# Mutations in a minibinder against a Blautia ubiquitin-like domain-containing protein

The target is a ubiquitin-like domain-containing protein from Blautia.

Target sequence: MMGKILITLKVPSVEQKFDVLVPDFLPVKDVIPLMAEAVSELTRMMYVSSGAEVLCRDDPSEIFNGEYTLRDYGVADGEYLFLI

Starting minibinder: MKKYRVEMRLYRWKEDGKYIYFLKGFLYDNKTGKLIEAYVTYSKKYDLEKLKKEVNDYFKKNYPDFESKLVN

All structures and outcomes here are computational, so each verdict rests on a prediction rather than an assay.

## I20V, F22Q and K24R

Together these second-strand mutations are predicted to be strongly deleterious, and the mutant cannot be placed reliably on the target. In the starting design, binder Ile20 and Phe22 share the target's Pro60 and Phe82, while binder Lys24 hydrogen-bonds to the backbone of target Ala52 and Ile84. Less nonpolar surface or a bulkier charged tip could each be responsible. The starting design remains the current lead.

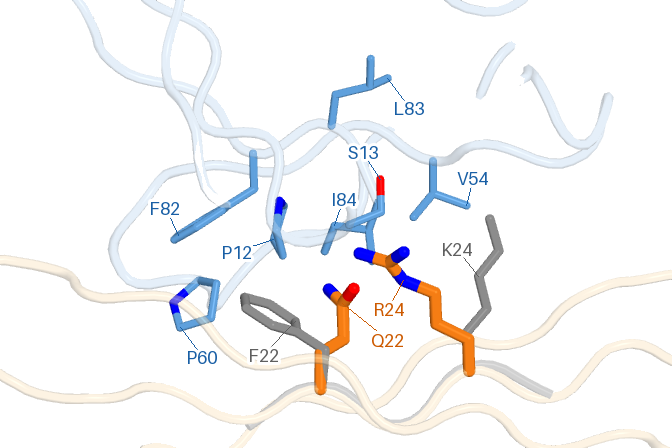
K24R and F22Q, laid onto the earlier pose near target Pro12, Pro60, Phe82 and Ile84, with old side chains gray, new ones orange and target residues blue. These views use one predicted model apiece and draw its polar contacts as dashes; the discussion ignores those that don't recur across predictions.

## Y11F, Y42K and Y63F

Computed binding goes down, and the mutant is set aside. Binder Phe11 keeps the tyrosine's contacts with target Pro12 and Ser13 and adds Ile84. Binder Lys42, however, leaves the target's Pro60 and Ser61 for Ile63, and binder Ile20 and Phe22 also lose that proline. Binder position 63 makes no steady contact. Aromatic rings pack well against proline, so removing Tyr42 is a plausible, though unisolated, cause.

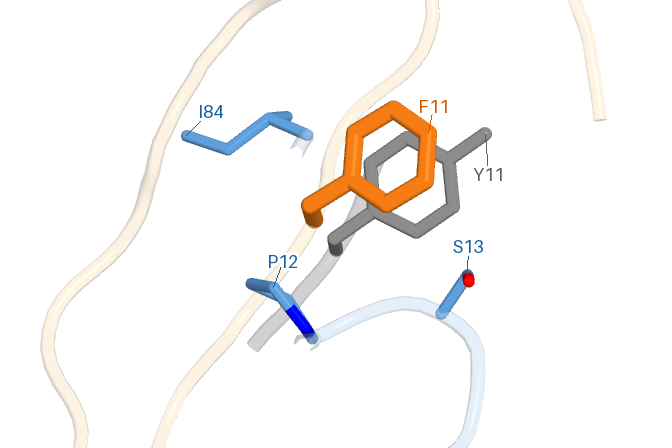
Y11F beside target Pro12, Ser13 and Ile84.

## F22N and V40L

This pair is expected to hurt badly and is not kept. Binder Phe22 normally lies against the target's Pro12, Pro60, Phe82 and Ile84, and binder Val40 against Val54 and Ile84. The mutant has no dependable bound arrangement. Asparagine brings a polar amide to a nonpolar patch, and leucine may crowd a space that fits valine, but the two effects cannot be separated.

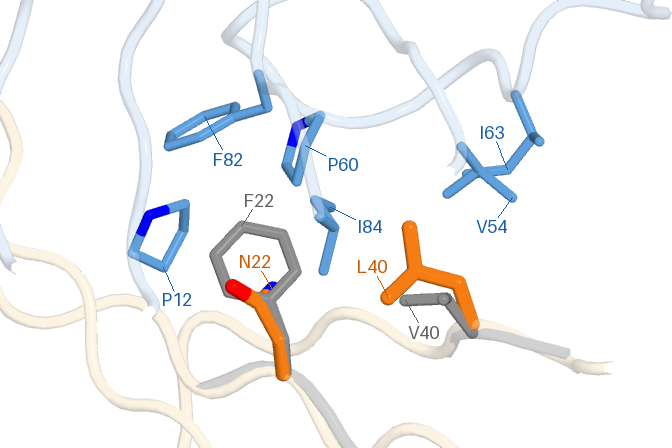
V40L and F22N, laid onto the earlier pose among target Pro12, Val54, Pro60, Phe82 and Ile84.

## W13Y and Y42I

The mutant is predicted to be deleterious, leaving the current lead unchanged. Binder Trp13 spans the target's Lys10, Val11, Pro12, Glu15, Gln16 and Phe82, whereas the smaller tyrosine misses Val11 and Gln16. Binder Ile42 trades target Pro60 and Ser61 for Cys56, and the binder's Ile20 and Phe22 again come off Pro60. Reduced aromatic coverage at either site could account for the decline.

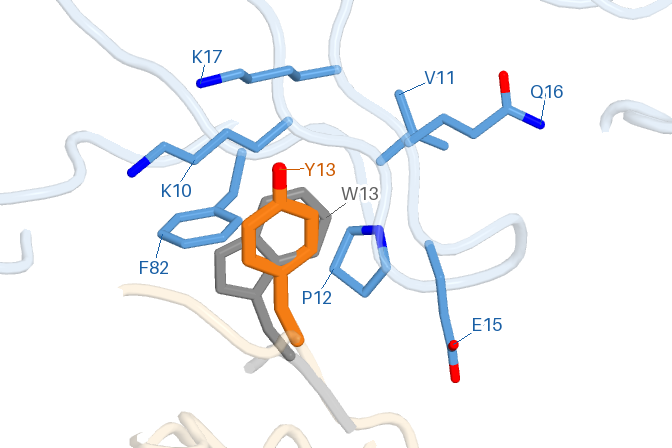
W13Y with target Lys10, Val11, Pro12, Glu15, Gln16 and Phe82.

## Y11H

This mutation is predicted to be neutral and is not adopted. Histidine at binder position 11 rests on the target's Pro12 and Ser13 just as tyrosine does, although binder Val40 slips off target Val54. The site appears to accept a smaller, more polar ring, which suggests that the tyrosine hydroxyl contributes little.

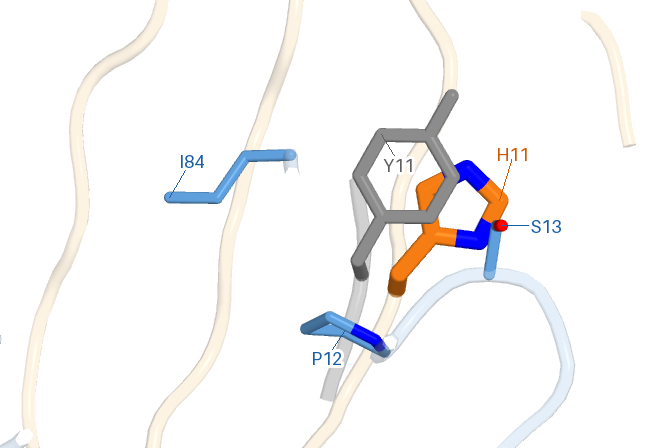
Y11H next to target Pro12, Ser13 and Ile84.

## Y11M and Y46N

Computed binding goes up, and this mutant becomes the current lead. Binder Met11 covers the same target residues as the tyrosine, Pro12 and Ser13, while binder loop position 46 has no steady contact before or after. A flexible, nonpolar methionine may settle more comfortably against the proline, but the contacts do not explain the gain, and either mutation could supply it.

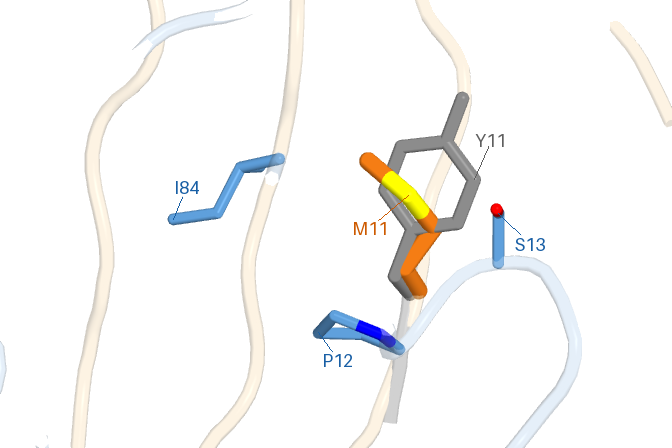
Y11M alongside target Pro12, Ser13 and Ile84.

## V6I, L10F and F26D

These mutations are predicted to be beneficial as a group, and all three enter the current lead. Binder Phe26 lies against target Ser50, whereas Asp26 lies against Ala52. Binder positions 6 and 10 make no lasting target contact, so any effect from them is probably indirect.

Elsewhere, binder Met11 reaches target Ile84 and binder Leu35 meets target Ala52, while binder Ile20 loses target Phe82 and binder Tyr42 loses target Ser61. The new nonpolar contacts may outweigh the losses, though no single mutation can be credited.

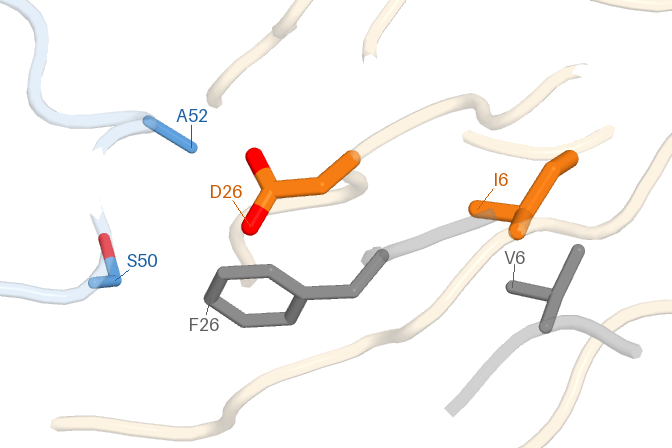
F26D and V6I, with target Ser50 and Ala52.

## R12H, K24P and D26Q

Computed binding goes down sharply, so the current lead stands. Binder Arg12's salt bridge with target Glu15 becomes a hydrogen bond from histidine. Binder Pro24 still touches target Ile84 but cannot reproduce the lysine's hydrogen bonds to the backbone of target Ala52 and Ile84. Proline also tends to disrupt a strand. Binder Gln26 stays on target Ala52, so the changes at 12 and 24 are the likelier causes.

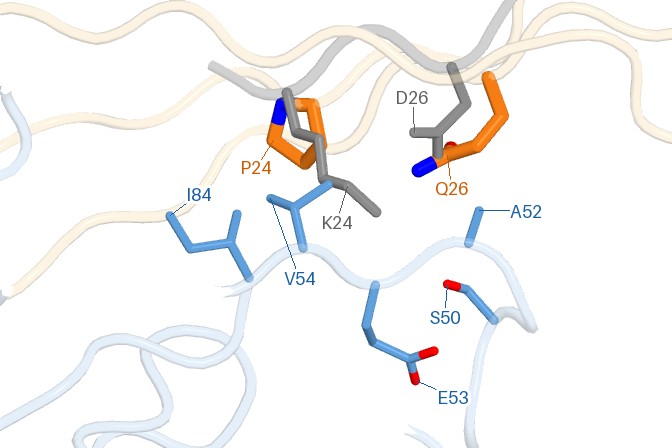
K24P and D26Q near target Ser50, Ala52, Val54 and Ile84.

## M11A, Y28V and Y39D

A large deleterious effect is predicted, and the mutant is dropped. Alanine removes most of the side chain with which binder Met11 covers target Pro12, Ser13 and Ile84. Binder Tyr28 and Tyr39 only graze the target's Ala52 and Ile63, respectively, but may support the binder's own sheet, where aspartate is generally a poor fit. With no credible complex to inspect, lost packing cannot be told apart from a disturbed fold.

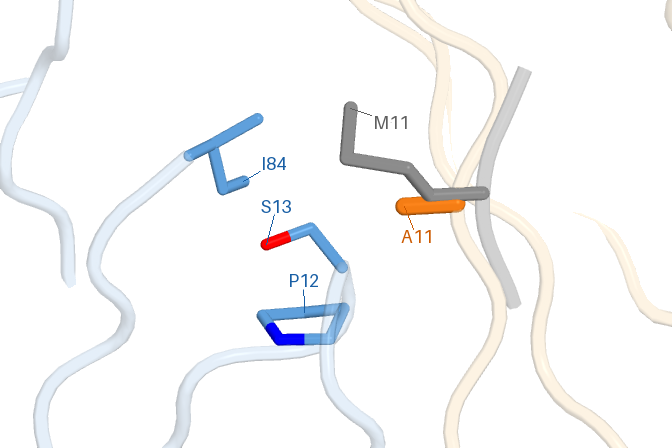
M11A opposite target Pro12, Ser13 and Ile84.

## W13D, V40W and Y42E

This combination is expected to hurt severely and is discarded. It replaces binder Trp13, which lies close to target Glu15, and binder Tyr42, which lies on target Pro60, with acidic residues. It also puts a large indole where binder Val40 meets target Ile63 and Ile84. No convincing binding mode emerges, and lost aromatic surface, charge repulsion and crowding are all possible reasons.

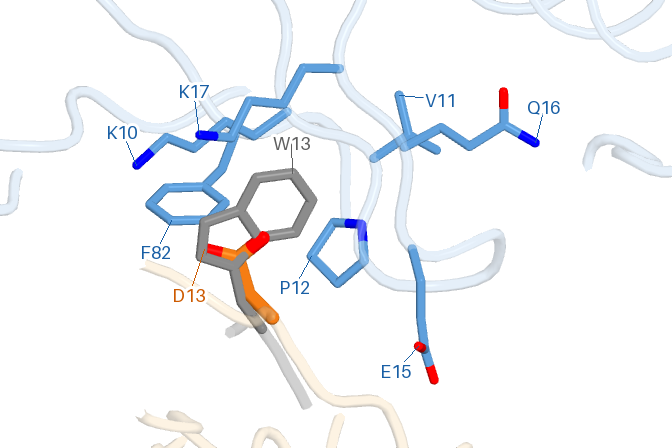
W13D among target Lys10, Pro12, Glu15, Lys17 and Phe82.

## T41V

Computed binding is essentially unchanged, and the current lead keeps threonine. Neither side chain at binder position 41 makes steady contact with the target. The two have nearly the same branched shape and both suit a strand, which probably explains why exchanging a hydroxyl for a methyl matters so little.

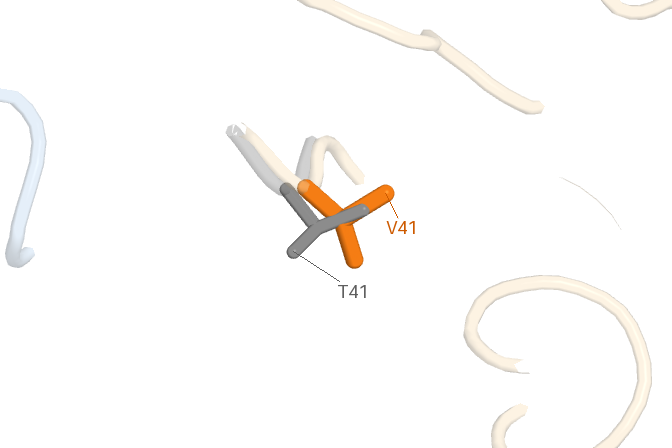
T41V, with no target residue close enough to be drawn.

## W13R, D26M and V40Y

The prediction for this mutant is strongly deleterious, and it is not carried forward. Arginine at binder position 13 might seem a partner for target Glu15, but it lacks the broad indole face and brings positive charge near target Lys10 and Lys17. Tyrosine may overfill the space of binder Val40, while D26M alters the binder residue beside target Ala52. The complex is too uncertain to rank these explanations.

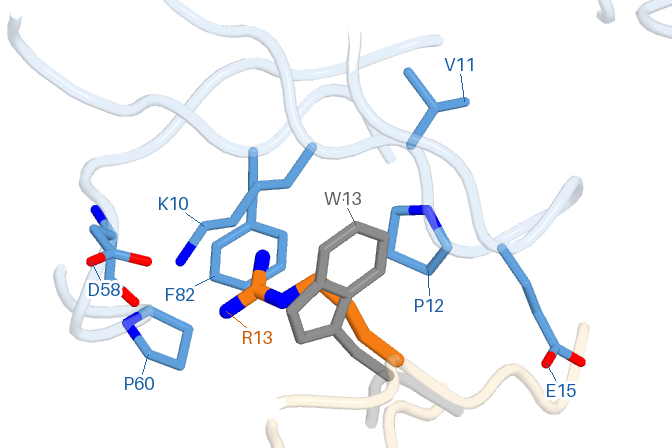
W13R, laid onto the earlier pose near target Lys10, Pro12, Glu15 and Phe82.

## W13G

On its own, this mutation sends computed binding steeply down, and the tryptophan stays. In the current lead, binder Trp13 contacts the target's Lys10, Val11, Pro12, Glu15, Gln16, Lys17 and Phe82. Glycine leaves no side chain to cover them and may loosen the strand, and the model no longer finds a reliable pose. This isolated change points to Trp13 as an anchor, consistent with the poor results of mutants carrying tyrosine, aspartate or arginine there.

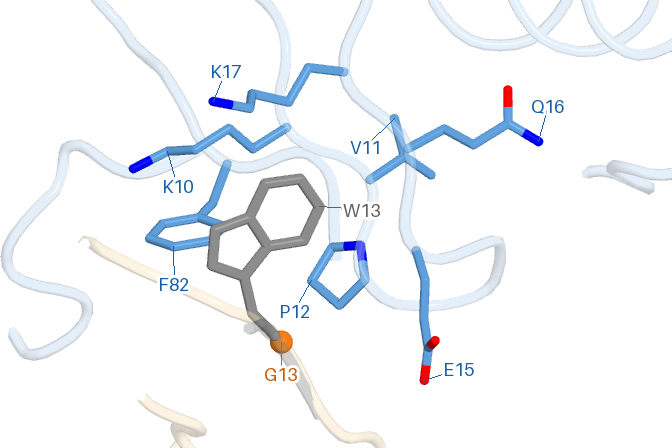
W13G facing target Lys10, Val11, Pro12, Glu15, Gln16, Lys17 and Phe82.

## R12Y, K24F and Y42W

These three aromatic substitutions are expected to hurt considerably, and none is retained. Binder Tyr12 offers target Glu15 a hydrogen bond in place of a salt bridge. Binder Phe24 rests against target Ala52 and Ile84 but cannot hydrogen-bond to their backbone, and binder Met11 loses that isoleucine. Binder Trp42 keeps target Pro60 and adds a hydrogen bond to its backbone. As with the mutant carrying R12H and K24P, new contacts seem unable to make up for what Arg12 and Lys24 provide.

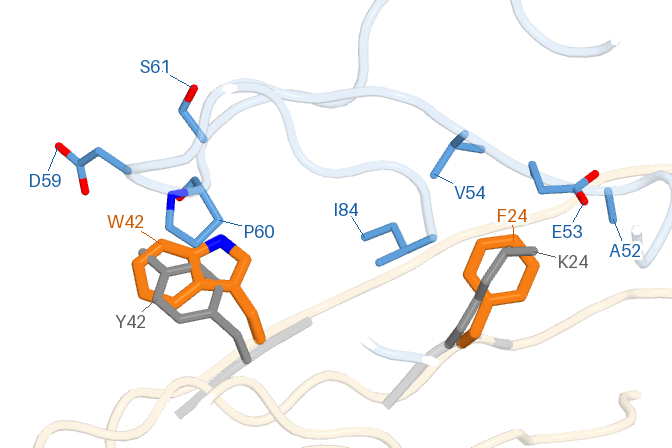
K24F and Y42W with target Ala52, Asp59, Pro60, Ser61 and Ile84.

## L35A

This single mutation is predicted to be highly deleterious, so the current lead keeps leucine. From a binder loop, Leu35 reaches the target's Ala52, whereas alanine makes no steady contact. The penalty is large for so small a patch. The leucine may shelter the backbone hydrogen bond that binder Lys24 makes to the same target residue, or it may help to hold its own loop in shape.

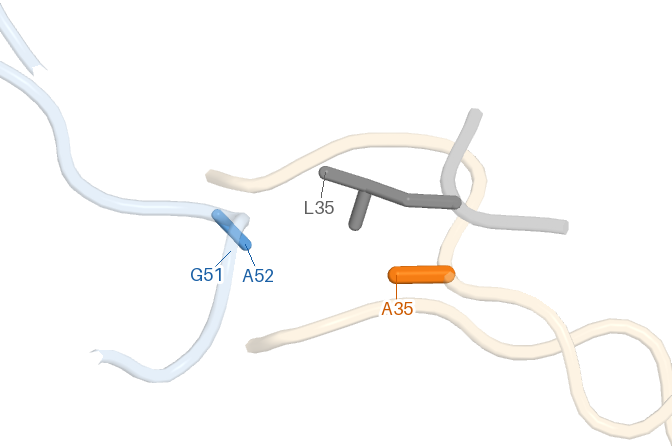
L35A beside target Gly51 and Ala52.

## E15D

The predicted effect is neutral, and glutamate is retained. Binder Glu15 forms a salt bridge with target Lys10 but also sits near the like-charged target Asp58. The shorter aspartate keeps the bridge and avoids that close approach without any evident benefit. Either acid appears adequate, and the nearby negative charge seems to cost little.

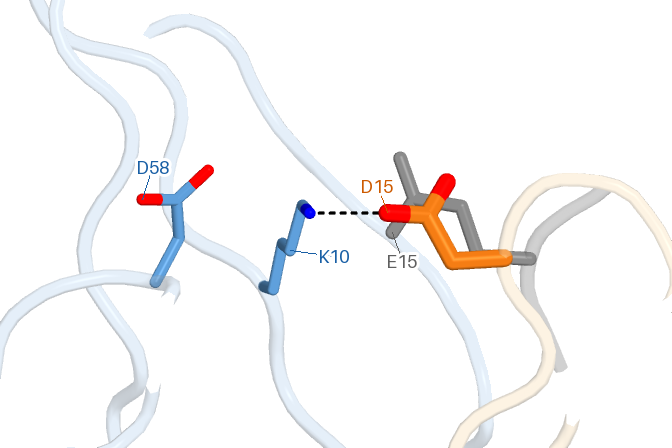
E15D with target Lys10 and Asp58.

## W13G, D26I and Y39I

Computed binding goes down heavily, and the mutant is rejected. It has no trustworthy pose, as with W13G alone, so removing the binder's tryptophan from around target Pro12 and Phe82 is enough to explain the result. The isoleucines at binder positions 26 and 39, which lie near target Ala52 and Ile63 in the current lead, offer no rescue, and their own effects remain unknown.

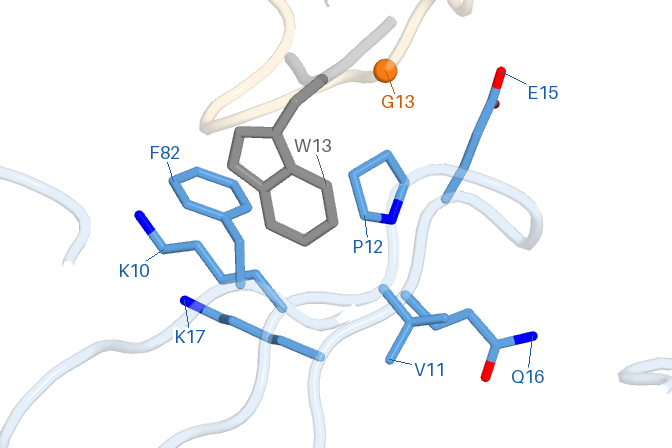
W13G near target Lys10, Pro12, Glu15 and Phe82.

## F22V

This mutation is predicted to be beneficial and joins the current lead. Binder Phe22 contacts the target's Pro12, Pro60, Phe82 and Ile84, yet valine merely brushes Ile84. The gains appear elsewhere: binder Val40 now meets target Pro60 and Ser61, and binder Arg12 lies against target Glu15.

Removing the ring may let neighboring residues settle more closely onto the target. Unlike the glutamine and asparagine in earlier mutants, valine is nonpolar and branched at the beta carbon, which suits a strand. A residue with many contacts can still be larger than its site favors.

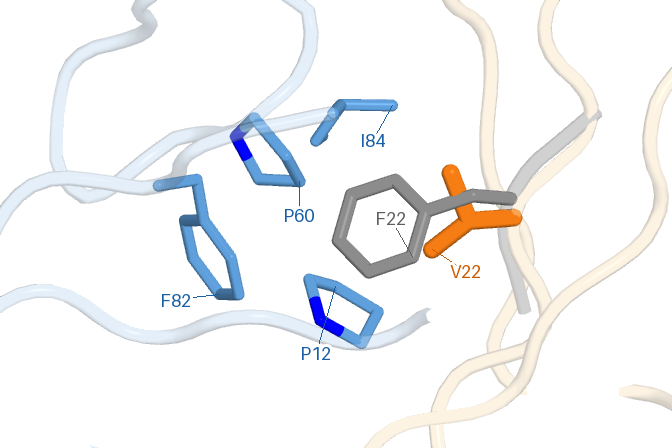
F22V among target Pro12, Pro60, Phe82 and Ile84.

## A38V

Predicted binding holds about level, and the mutation is not adopted. Binder Ala38 only skims target Val54 and Ile63. Valine packs against Val54, and binder Asp26 gains contact with target Ala52. However, binder Lys24 loses its contact with Val54, and binder Tyr42 loses a hydrogen bond to target Asp59. The added bulk seems to exchange one set of contacts for another.

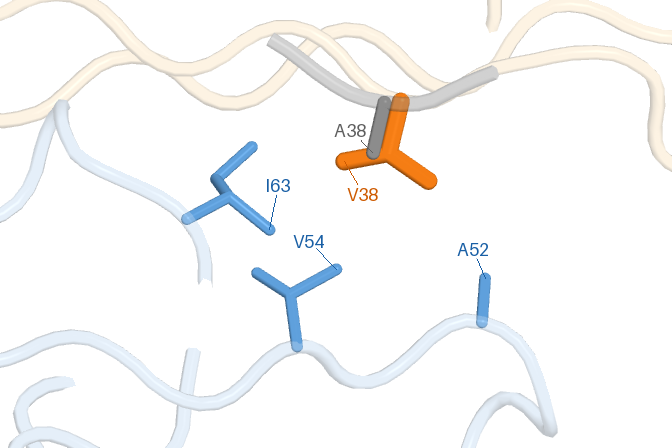
A38V near target Ala52, Val54 and Ile63.

## The resulting design and what the target favors

The best design overall carries V6I, L10F, Y11M, F22V, F26D and Y46N. Its predicted binding is far better than that of the starting design, and its interface is modelled with confidence.

Final sequence: MKKYRIEMRFMRWKEDGKYIYVLKGDLYDNKTGKLIEAYVTYSKKNDLEKLKKEVNDYFKKNYPDFESKLVN

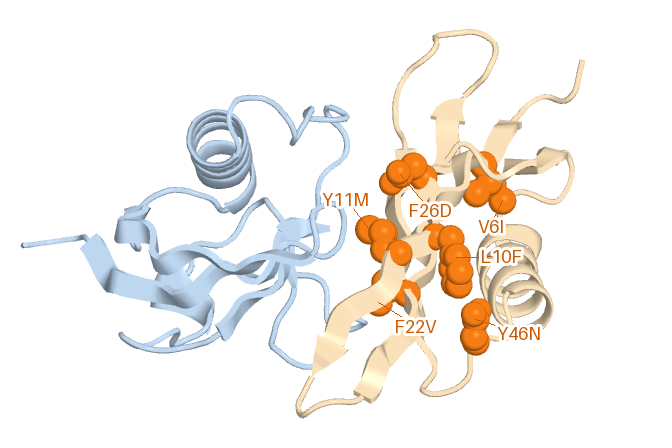
The whole final complex, with the target pale blue, the binder pale orange and side chains that differ from the start as orange spheres.

The predictions most clearly favor a tryptophan at binder position 13, spread across the target around Pro12 and Phe82, and a leucine at binder position 35 against target Ala52. Cutting back either alone is very costly. At binder position 22 they prefer a compact nonpolar valine to phenylalanine. Binder position 11 is more accommodating, with methionine in the best design covering target Pro12, Ser13 and Ile84.

The favored polar contacts are binder Lys24 to the backbone of target Ala52 and Ile84, binder Arg12 to target Glu15, and either acid at binder position 15 to target Lys10. On the binder's third strand, a small nonpolar Val40 meets target Pro60, Ser61, Ile63 and Ile84, while Tyr42 covers target Asp59 through Ser61 and hydrogen-bonds to the aspartate. Support for binder positions 12, 24, 40 and 42 is less direct, since they change only in combination with others.

The predictions argue against replacing the binder's Trp13 or shortening Leu35. More tentatively, they disfavor polar amides at binder position 22, extra bulk at 40, and replacing Arg12, Lys24 or Tyr42.